# Fitting an antibody to a response regulator receiver domain

The surface this antibody Fv covers lies toward the C-terminal end of its target, a response regulator receiver domain-containing protein from Pseudobacter ginsenosidimutans. It takes in a short strand and the neighboring helices, where charged side chains mix with hydrophobic ones.

Target: MRLVLLNFNNWFNAAPGINATQNQNTGRDFKFLKFVLPAFPILFSMTKTDSPIHIVMADDDAEDLELLQMAIQSIEPGVQLHLFSNGISALQYLMGDDSIPTPSLIVFDYNMPQKNGAQLLLSLNEDARYSSTPKIILSTSNAPLHIEECLNNGATDYLIKPFHLQECYDLARKLLRFCRA

Starting Fv: VH: DVQLQESGPSLVKPSQTLSLTCSVTGDSVRRFVVSWIRKFPGNRLEYMGYVNYFGYAEYNPSLKSRISITRDTSKNQYYLDLNSVTTEDTATYYCANDYLDYWGQGTLVTVSA VL: DIVLTQSPATLSVTPGNSVSLSCRASQSIYYRLHWYQQKSHESPRLLIKYAEFRASGIPSRFRGRGRGTRFRLSINSVETEDFGMYFCQQDLYTTTTFGGGTKLEIK

Here is the predicted structure of the unmutated complex.
């Protein structure tokens, strides 16, 4: 399992300091581009719904984003992921353009520069478009104050980041369980 | 608010399939996730599994070879099928939402010859 | 499987007195422990989520504490409507487990 992930790391790395909305194919480090993945388009018709599921995720740890993206897409290849390396870029995407697809799920890491996950939730509360959208905080902390802060700020759930690959797949299944229209 | 209600037979013979329906009504039923839980005589609860928006289900490993949880989105109905039942499957069966804060009333199913 | 062990199995109390119920997990579940009440002929009701946080509408006499493997539910000044079954539940992973329950009954 770990060796398979190492084979994908060179392909899935994101350039530091580039948000996901500005990420372009600048080399073999971008995980959003699947030019080297097996090209079997039958997986792109994988849901029975008429509309694709959109998930917005922000985490300043690129490896966490890469692993979670891989796990989510292996379970549901038709999910459209919008990945951001920081919370500010995610907010700019969510709050800047009214024409974006409404996400079924928003996921923020708690510990990010400038605005932490709890502060990002407060910023989203300013926009009624997302009032019914599930919002998940991921964290390595189980401190009661952090949990209470996030729940009071509108988090749907507060989840512990996994240390092992199988737990990353369990997390991905749990995130997909939260998805809403 | 959301309401869940279980329906199905109250008596099932051993070796048959137990089939139950959960009907979900209320304001926010779109893309609803349903869990099935059962309570044995003696007050032990067992989580059986769930089905999500995509139709993807996960099951308690102890039931994995015998259980199926499915949905019909046009009817807002969710189905539990438990194959090859024995008297050990006698329990009150509940459906609930994904947060386990909305529960149906429960339905007692007795497995007896 | 993560096993939750509740104790005591039965707890008799005179209304007005306080009680404490115990739940022990077979491995760390961090804060992912929830408490439910089930009265006779009713469905379970969520009391406490994430070990410590009362669900909406739950009276302040219900208090949860704990993390890791050891958790407690306290009921200060038990009222007659509090008698019934109490269950702990964990959801650290996608598969949920419940404790065996504590019956709270009138002394």
């Amino acid at each position: 399992m770990r060796l398979v992930l190492l084979n994908f790391n060179n392909w899935f790395n994101a350039a530091p300091g580039i948000n996901a909305t500005q990420n372009q194919n600048t080399g073999r480090d971008f995980k959003f581009l699947k030019f080297v993945l097996p090209a079997f388009p039958i997986l792109f018709s994988m849901t029975k719904t008429d509309s694709p599921i959109h998930i917005v995720m922000a985490d300043d740890d690129a490896e966490d984003l890469e692993l979670l993206q891989m796990a989510i897409q292996s379970i549901e290849p038709g999910v459209q992921l919008h990945l951001f390396s920081n919370g500010i870029s995610a907010l700019q995407y969510l709050m800047g353009d009214d024409s974006i697809p409404t996400p079924s799920l928003i996921v923020f890491d708690y510990n990010m520069p400038q605005k932490n996950g709890a502060q990002l939730l407060l910023s989203l509360n300013e926009d009624a478009r997302y009032s019914s959208t599930p919002k998940i905080i991921l964290s390595t902390s189980n401190a009661p104050l952090h949990i209470e802060e996030c729940l009071n700020n509108g988090a749907t759930d507060y989840l512990i980041k996994p240390f092992h690959l199988q737990e990353c797949y369990d997390l991905a299944r749990k995130l997909l369980r939260f998805c809403r229209a | 608010d959301v309401q869940l209600q279980e329906s199905g037979p109250s008596l099932v013979k051993p070796s048959q399939t137990l089939s139950l329906t959960c009907s979900v009504t209320g304001d926010s039923v779109r893309r609803f996730v349903v869990s099935w839980i059962r309570k044995f005589p003696g007050n032990r609860l067992e989580y059986m599994g769930y089905v999500n928006y995509f139709g993807y289900a996960e099951y308690n490993p102890s039931l994995k070879s015998r259980i199926s949880i499915t949905r019909d989105t046009s009817k807002n109905q969710y189905y539990l099928d438990l194959n090859s039942v024995t008297t050990e499957d006698t329990a009150t069966y509940y459906c609930a939402n994904d947060y386990l804060d909305y529960w149906g009333q429960g339905t007692l199913v007795t497995v007896s010859a | 499987d993560i096993v939750l062990t509740q104790s005591p199995a039965t707890l008799s109390v005179t209304p007005g007195n306080s009680v404490s119920l115990s739940c022990r997990a077979s491995q760390s579940i961090y804060y992912r422990l929830h408490w439910y009440q089930q009265k006779s002929h009713e469905s379970p009701r969520l009391l406490i989520k994430y070990a410590e946080f009362r669900a909406s509408g739950i009276p302040s006499r219900f208090r949860g504490r704990g993390r890791g493997t050891r958790f407690r539910l306290s009921i200060n000044s038990v009222e007659t409507e509090d008698f019934g079954m109490y269950f702990c539940q964990q959801d650290l992973y996608t598969t949920t487990t419940f404790g065996g329950g504590t019956k709270l009954e009138i002394k």

Residues are numbered sequentially along each chain, not by an antibody numbering scheme. All structures and outcomes here are computed predictions, untested by experiment. Each variant is built on, and compared with, the best design so far, called the parent.

## 1. Heavy-chain F54->N

In CDR-H2, heavy-chain F54 rests against target I53, E76, V79 and L176. With asparagine there, predicted affinity is far lower, and the complex cannot be modelled reliably. In this parent's pose, a small polar side chain probably cannot replace the ring on a mostly hydrophobic patch.

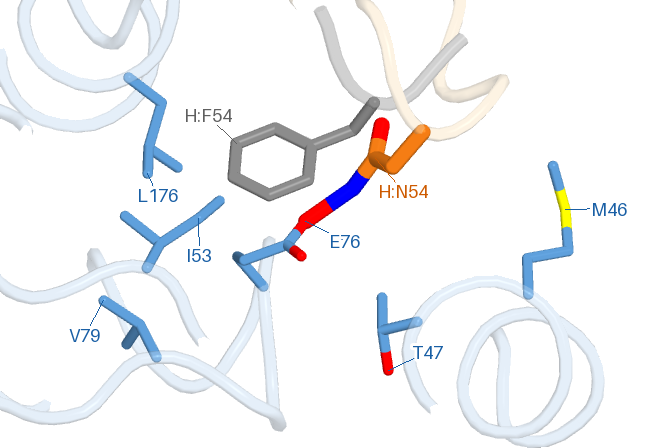
Heavy-chain F54->N, with the old side chain gray, the new one orange, and target residues including I53, V79 and L176 blue. The close-ups each come from a single predicted structure, whose polar contacts are dashed; the description keeps to bonds found in a majority of the models.

## 2. Heavy-chain V29->D

Heavy-chain V29, in CDR-H1, has no lasting contact with the target. The aspartate variant is a better predicted binder and becomes the parent.

D29 makes no consistent contact either, but heavy-chain R31 gains a hydrogen bond to the target's A181 backbone, and heavy-chain Y56 meets target L176. The benefit seems indirect, perhaps through loop shape or charge.

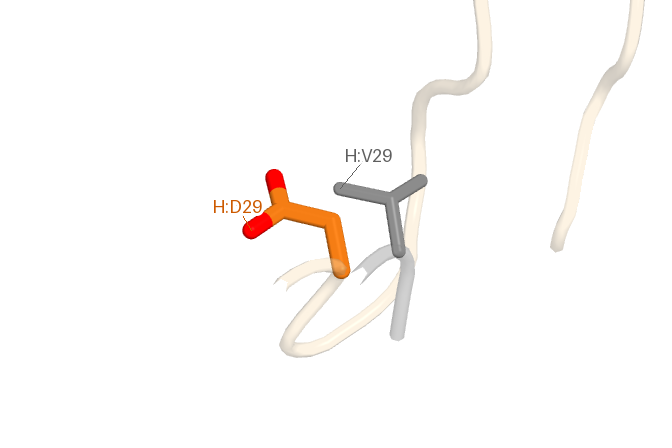
Heavy-chain V29->D, with no target residue near enough to draw.

## 3. Heavy-chain R30->N and light-chain Y93->L

Heavy-chain R30 has no regular target partner. Light-chain Y93, in CDR-L3, lies against target D170 and L171 and hydrogen bonds to the I160 backbone. The pair scores below the parent.

N30 remains unengaged, L93 only grazes target D170 and K174, and heavy-chain R31 loses its bond to A181. Losing the ring is a plausible cause, though the two substitutions are not separated.

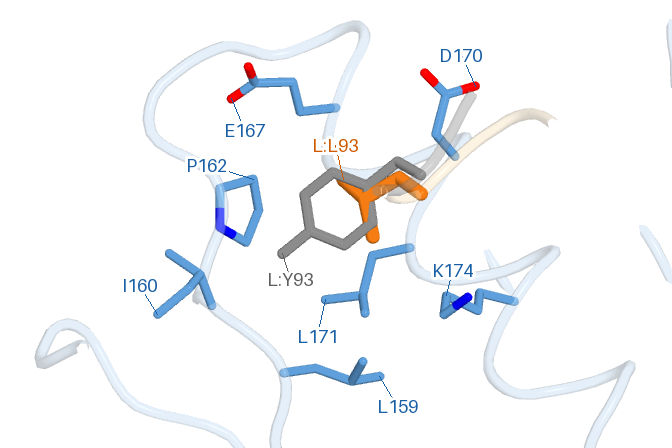
Light-chain Y93->L beside target I160, D170, L171 and K174.

## 4. Heavy-chain Y50->W, Y56->W and D98->S; light-chain D91->N

Heavy-chain Y50 touches target R177, Y56 touches I75 and L176, and D98 forms salt bridges with R177 and R180. Light-chain D91 hydrogen bonds through its backbone to target K174.

The result is a large predicted loss, with no dependable pose. Serine cannot keep the salt bridges and the tryptophans may crowd the helix, but no single substitution can be blamed.

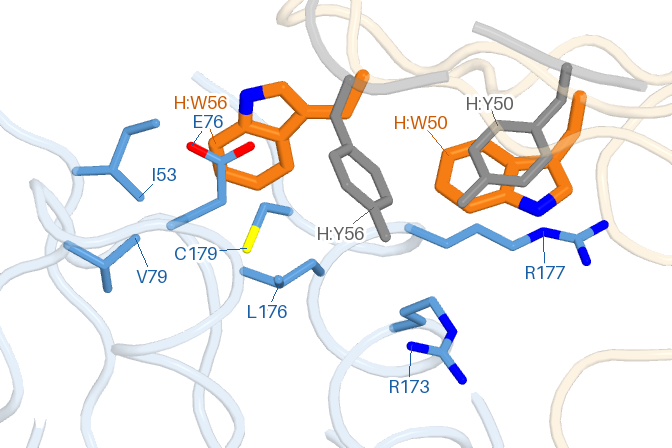
Heavy-chain Y56->W and Y50->W near target R173, L176 and R177.

## 5. Heavy-chain R31->S and light-chain Y50->V

Heavy-chain R31 hydrogen bonds with target S132, R180 and A181. Light-chain Y50, in CDR-L2, leans on target L151 and hydrogen bonds to D157. The predicted effect is negative.

S31 has no sustained contact, while V50 touches only target I147. Both replacements are probably too short to reach the old partners, and new contacts from heavy-chain Y99 apparently do not compensate.

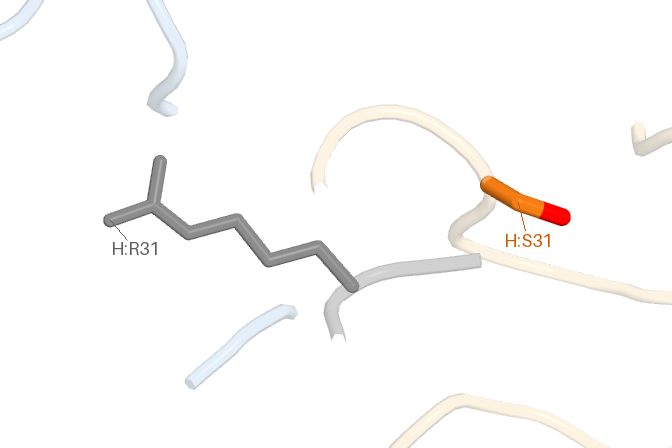
Heavy-chain R31->S, with the old binder laid onto the new pose and no target residue close enough to draw.

## 6. Light-chain Y93->G

This substitution removes the side chain that reaches target I160, D170 and L171. The variant scores far below the parent and yields no trustworthy pose. Glycine probably leaves that surface uncovered and may also loosen CDR-L3.

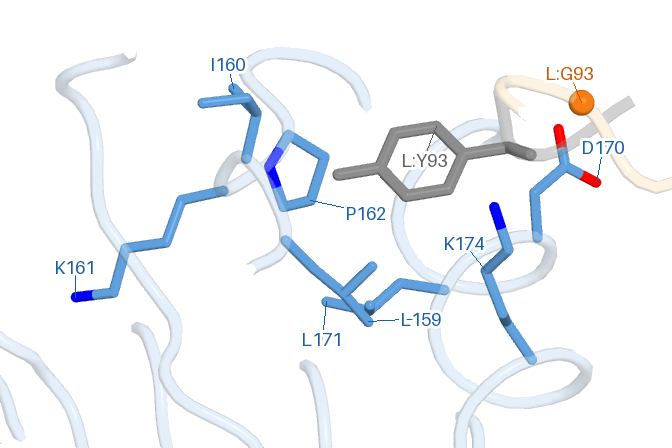
Light-chain Y93->G facing target I160, D170 and L171.

## 7. Heavy-chain Y50->R, D98->Q and Y99->T; light-chain Y50->E

Heavy-chain Y50 and D98 engage target R177, while Y99 sits against T156 and F178. Light-chain Y50 contacts target L151 and D157. Replacing all four gives a far poorer predicted binder whose placement is uncertain.

Charge may contribute: the set removes an acid and adds a base near target R177, and puts an acid near D157. It also strips away three aromatic rings.

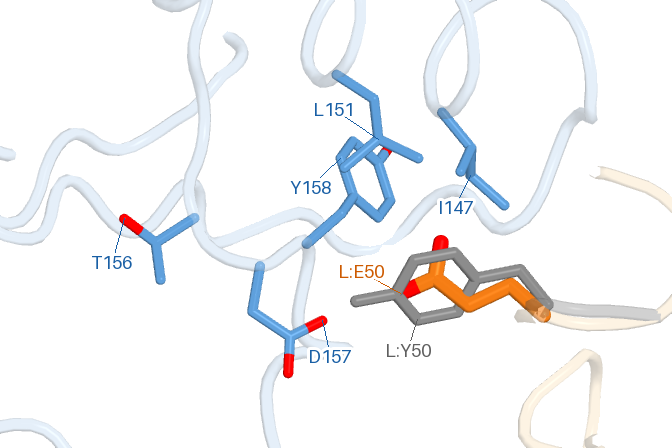
Light-chain Y50->E, laid onto the parent's pose, near target I147, L151 and D157.

## 8. Light-chain R32->P

In CDR-L1, light-chain R32 forms a salt bridge with target D157 and hydrogen bonds to the Y158 backbone, although it lies near the like-charged K174. Predicted affinity is much lower with proline, and no convincing pose emerges. Proline can make neither interaction with the strand and may distort the loop.

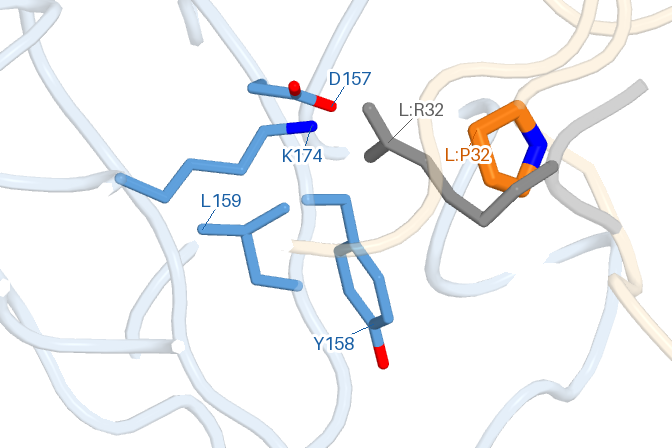
Light-chain R32->P with target D157, Y158, L159 and K174.

## 9. Light-chain Y93->V

Valine takes the place of the tyrosine that spans target I160, D170 and L171. This is a predicted loss, so the parent still carries only heavy-chain V29->D.

V93 merely brushes target K174, and the heavy chain gains some packing but loses hydrogen bonds. A short, branched side chain seems unable to cover what the ring does.

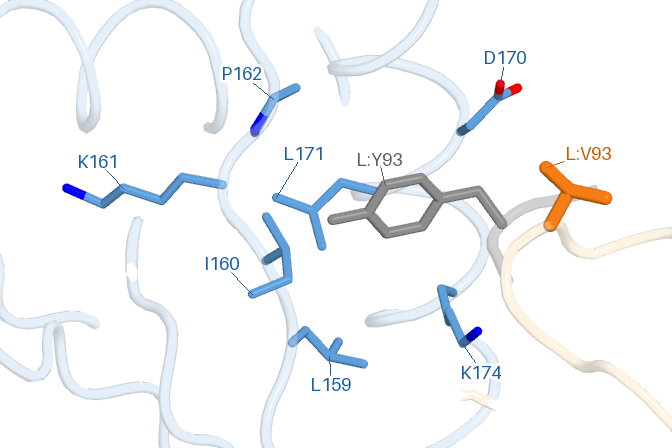
Light-chain Y93->V near target D170, L171 and K174.

## 10. Heavy-chain V33->I

Heavy-chain V33, in CDR-H1, makes glancing contact with target R177 and R180. Isoleucine brings a predicted gain and is carried forward.

I33 itself only skims target R177 and F178. Heavy-chain Y53 now meets R180 and Y99 bonds to the T156 backbone, while heavy-chain S35 loses its bond to R177. The extra carbon may help by settling neighboring side chains.

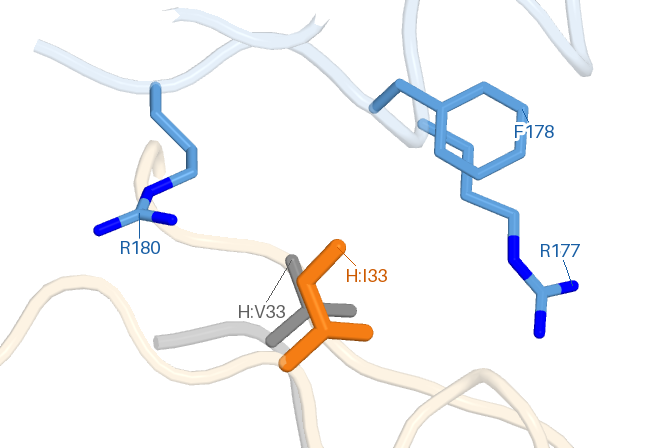
Heavy-chain V33->I beside target R177, F178 and R180.

## 11. Heavy-chain F54->N and Y56->F; light-chain F53->I and T94->E

In this parent, heavy-chain F54 contacts target I53, S104 and C179 through A181, and Y56 contacts L176. Light-chain F53 covers target P144 and E148, while T94 just reaches D170. The variant scores above the parent, and all four substitutions are kept.

The pose shifts. Heavy-chain N54 hydrogen bonds to the target's C179 backbone and N52 to the R180 backbone, while F56 lies over R180 and A181. Light-chain I53 meets target I147 and E148, and E94 meets R173.

F54->N alone is a large predicted loss in variant 1. Here the changed surroundings probably give its amide a backbone partner, though its own contribution is not isolated.

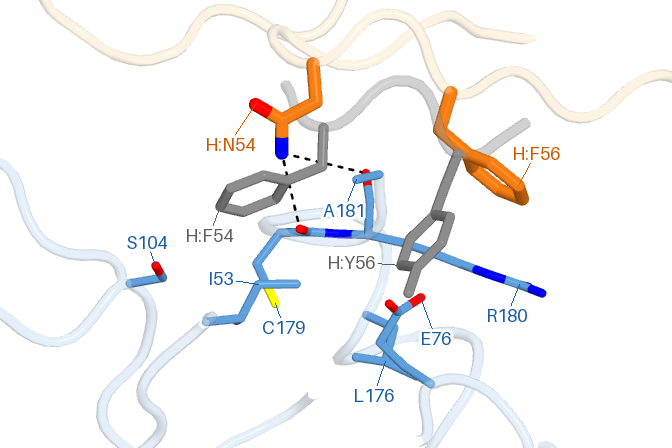
Heavy-chain F54->N and Y56->F with target I53, L176, C179, R180 and A181.

## 12. Light-chain Y31->N and E94->T

Light-chain Y31 touches target N142, I147, Y158 and I160, hydrogen bonding to the backbone of the last two. Light-chain E94, which reverts to threonine, rests on target R173. The predicted effect is positive, making this the new parent.

N31 keeps only the N142 contact, and T94 still touches R173. However, light-chain Y30 gains target F163 and a hydrogen bond to E167, and light-chain Y50 gains Y158. A smaller residue at 31 may let these tyrosines settle closer, but the reversion could also contribute.

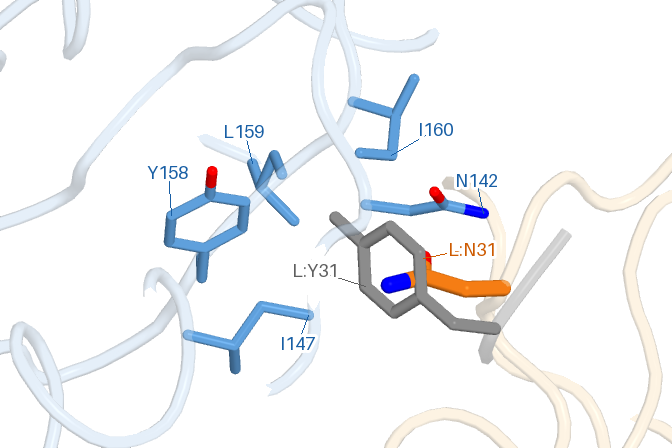
Light-chain Y31->N near target N142, I147, Y158 and I160.

## 13. Light-chain Y93->F

Light-chain Y93 now lies along target E167, D170 and L171, with its backbone hydrogen bonded to K174. Predicted affinity is essentially unchanged with phenylalanine, and the parent keeps tyrosine.

F93 retains the D170 contact and the backbone bond. Alongside the leucine, glycine and valine variants, this suggests that the ring matters more than the hydroxyl.

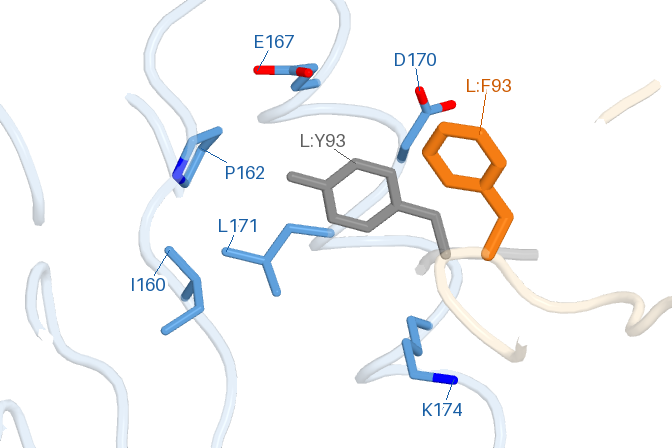
Light-chain Y93->F against target E167, D170, L171 and K174.

## 14. Heavy-chain R31->L and Y99->R; light-chain K49->I and Y50->N

Heavy-chain R31 contacts target S132 and P134. Heavy-chain Y99 and light-chain Y50 both hydrogen bond to target D157 and cover nearby hydrophobic residues, while light-chain K49, in the framework, grazes L151. The variant is a poorer predicted binder and is dropped.

The Fv moves, leaving L31 and I49 without stable partners, R99 with faint contacts, and N50 touching only target I147. Losing both tyrosines around D157 is one likely cost among several.

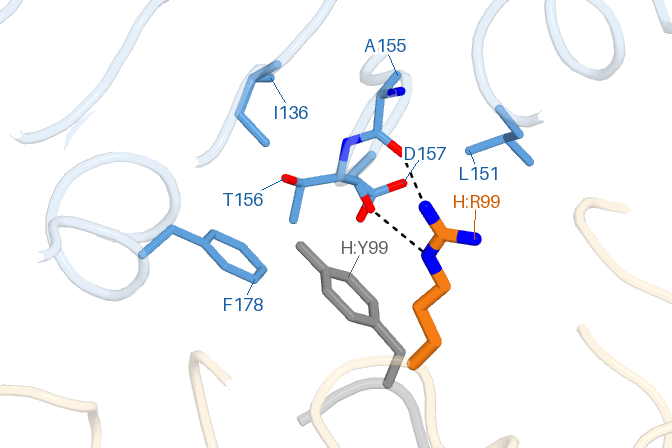
Heavy-chain Y99->R near target L151, T156, D157 and F178.

## The final design and what the target favors

Variant 12 is the best overall, a far better predicted binder than the start, with a confidently modelled interface. It carries heavy-chain V29->D, V33->I, F54->N and Y56->F, plus light-chain Y31->N and F53->I.

Final Fv: VH: DVQLQESGPSLVKPSQTLSLTCSVTGDSDRRFIVSWIRKFPGNRLEYMGYVNYNGFAEYNPSLKSRISITRDTSKNQYYLDLNSVTTEDTATYYCANDYLDYWGQGTLVTVSA VL: DIVLTQSPATLSVTPGNSVSLSCRASQSIYNRLHWYQQKSHESPRLLIKYAEIRASGIPSRFRGRGRGTRFRLSINSVETEDFGMYFCQQDLYTTTTFGGGTKLEIK

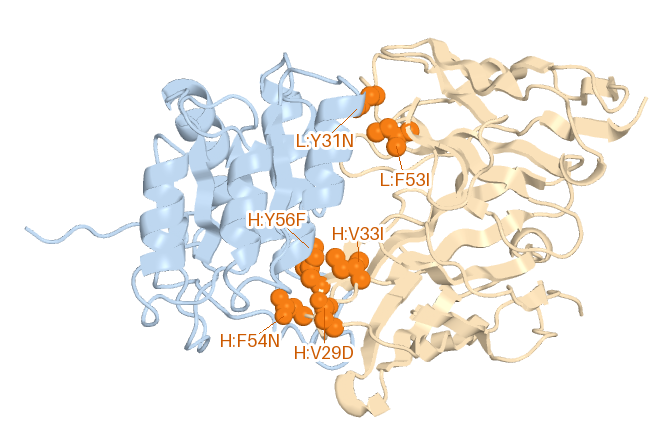
The final complex, with the target pale blue, the binder pale orange, and side chains that differ from the start as orange spheres.

The predictions favor complementary charges flanked by aromatic rings. Heavy-chain D98 pairs with target R177, with heavy-chain Y50 alongside. Light-chain R32 pairs with target D157, supported by light-chain Y50 and heavy-chain Y99. Apart from R32, these positions are tested only in groups. Light-chain 93 is best served by tyrosine or phenylalanine against the helix around target D170.

The models also prefer aspartate at heavy-chain 29 and isoleucine at 33, apparently for indirect reasons. Asparagine fits at heavy-chain 54, bonding to the target's C-terminal backbone, and at light-chain 31, but each is favored only as part of a combination.

The predictions argue against small or aliphatic residues at light-chain 93, proline at light-chain 32, and removing the heavy-chain 54 ring by itself from the starting design. They also disfavor combinations that shorten heavy-chain R31, strip the tyrosines around target D157, or set like charges against D157 and R177.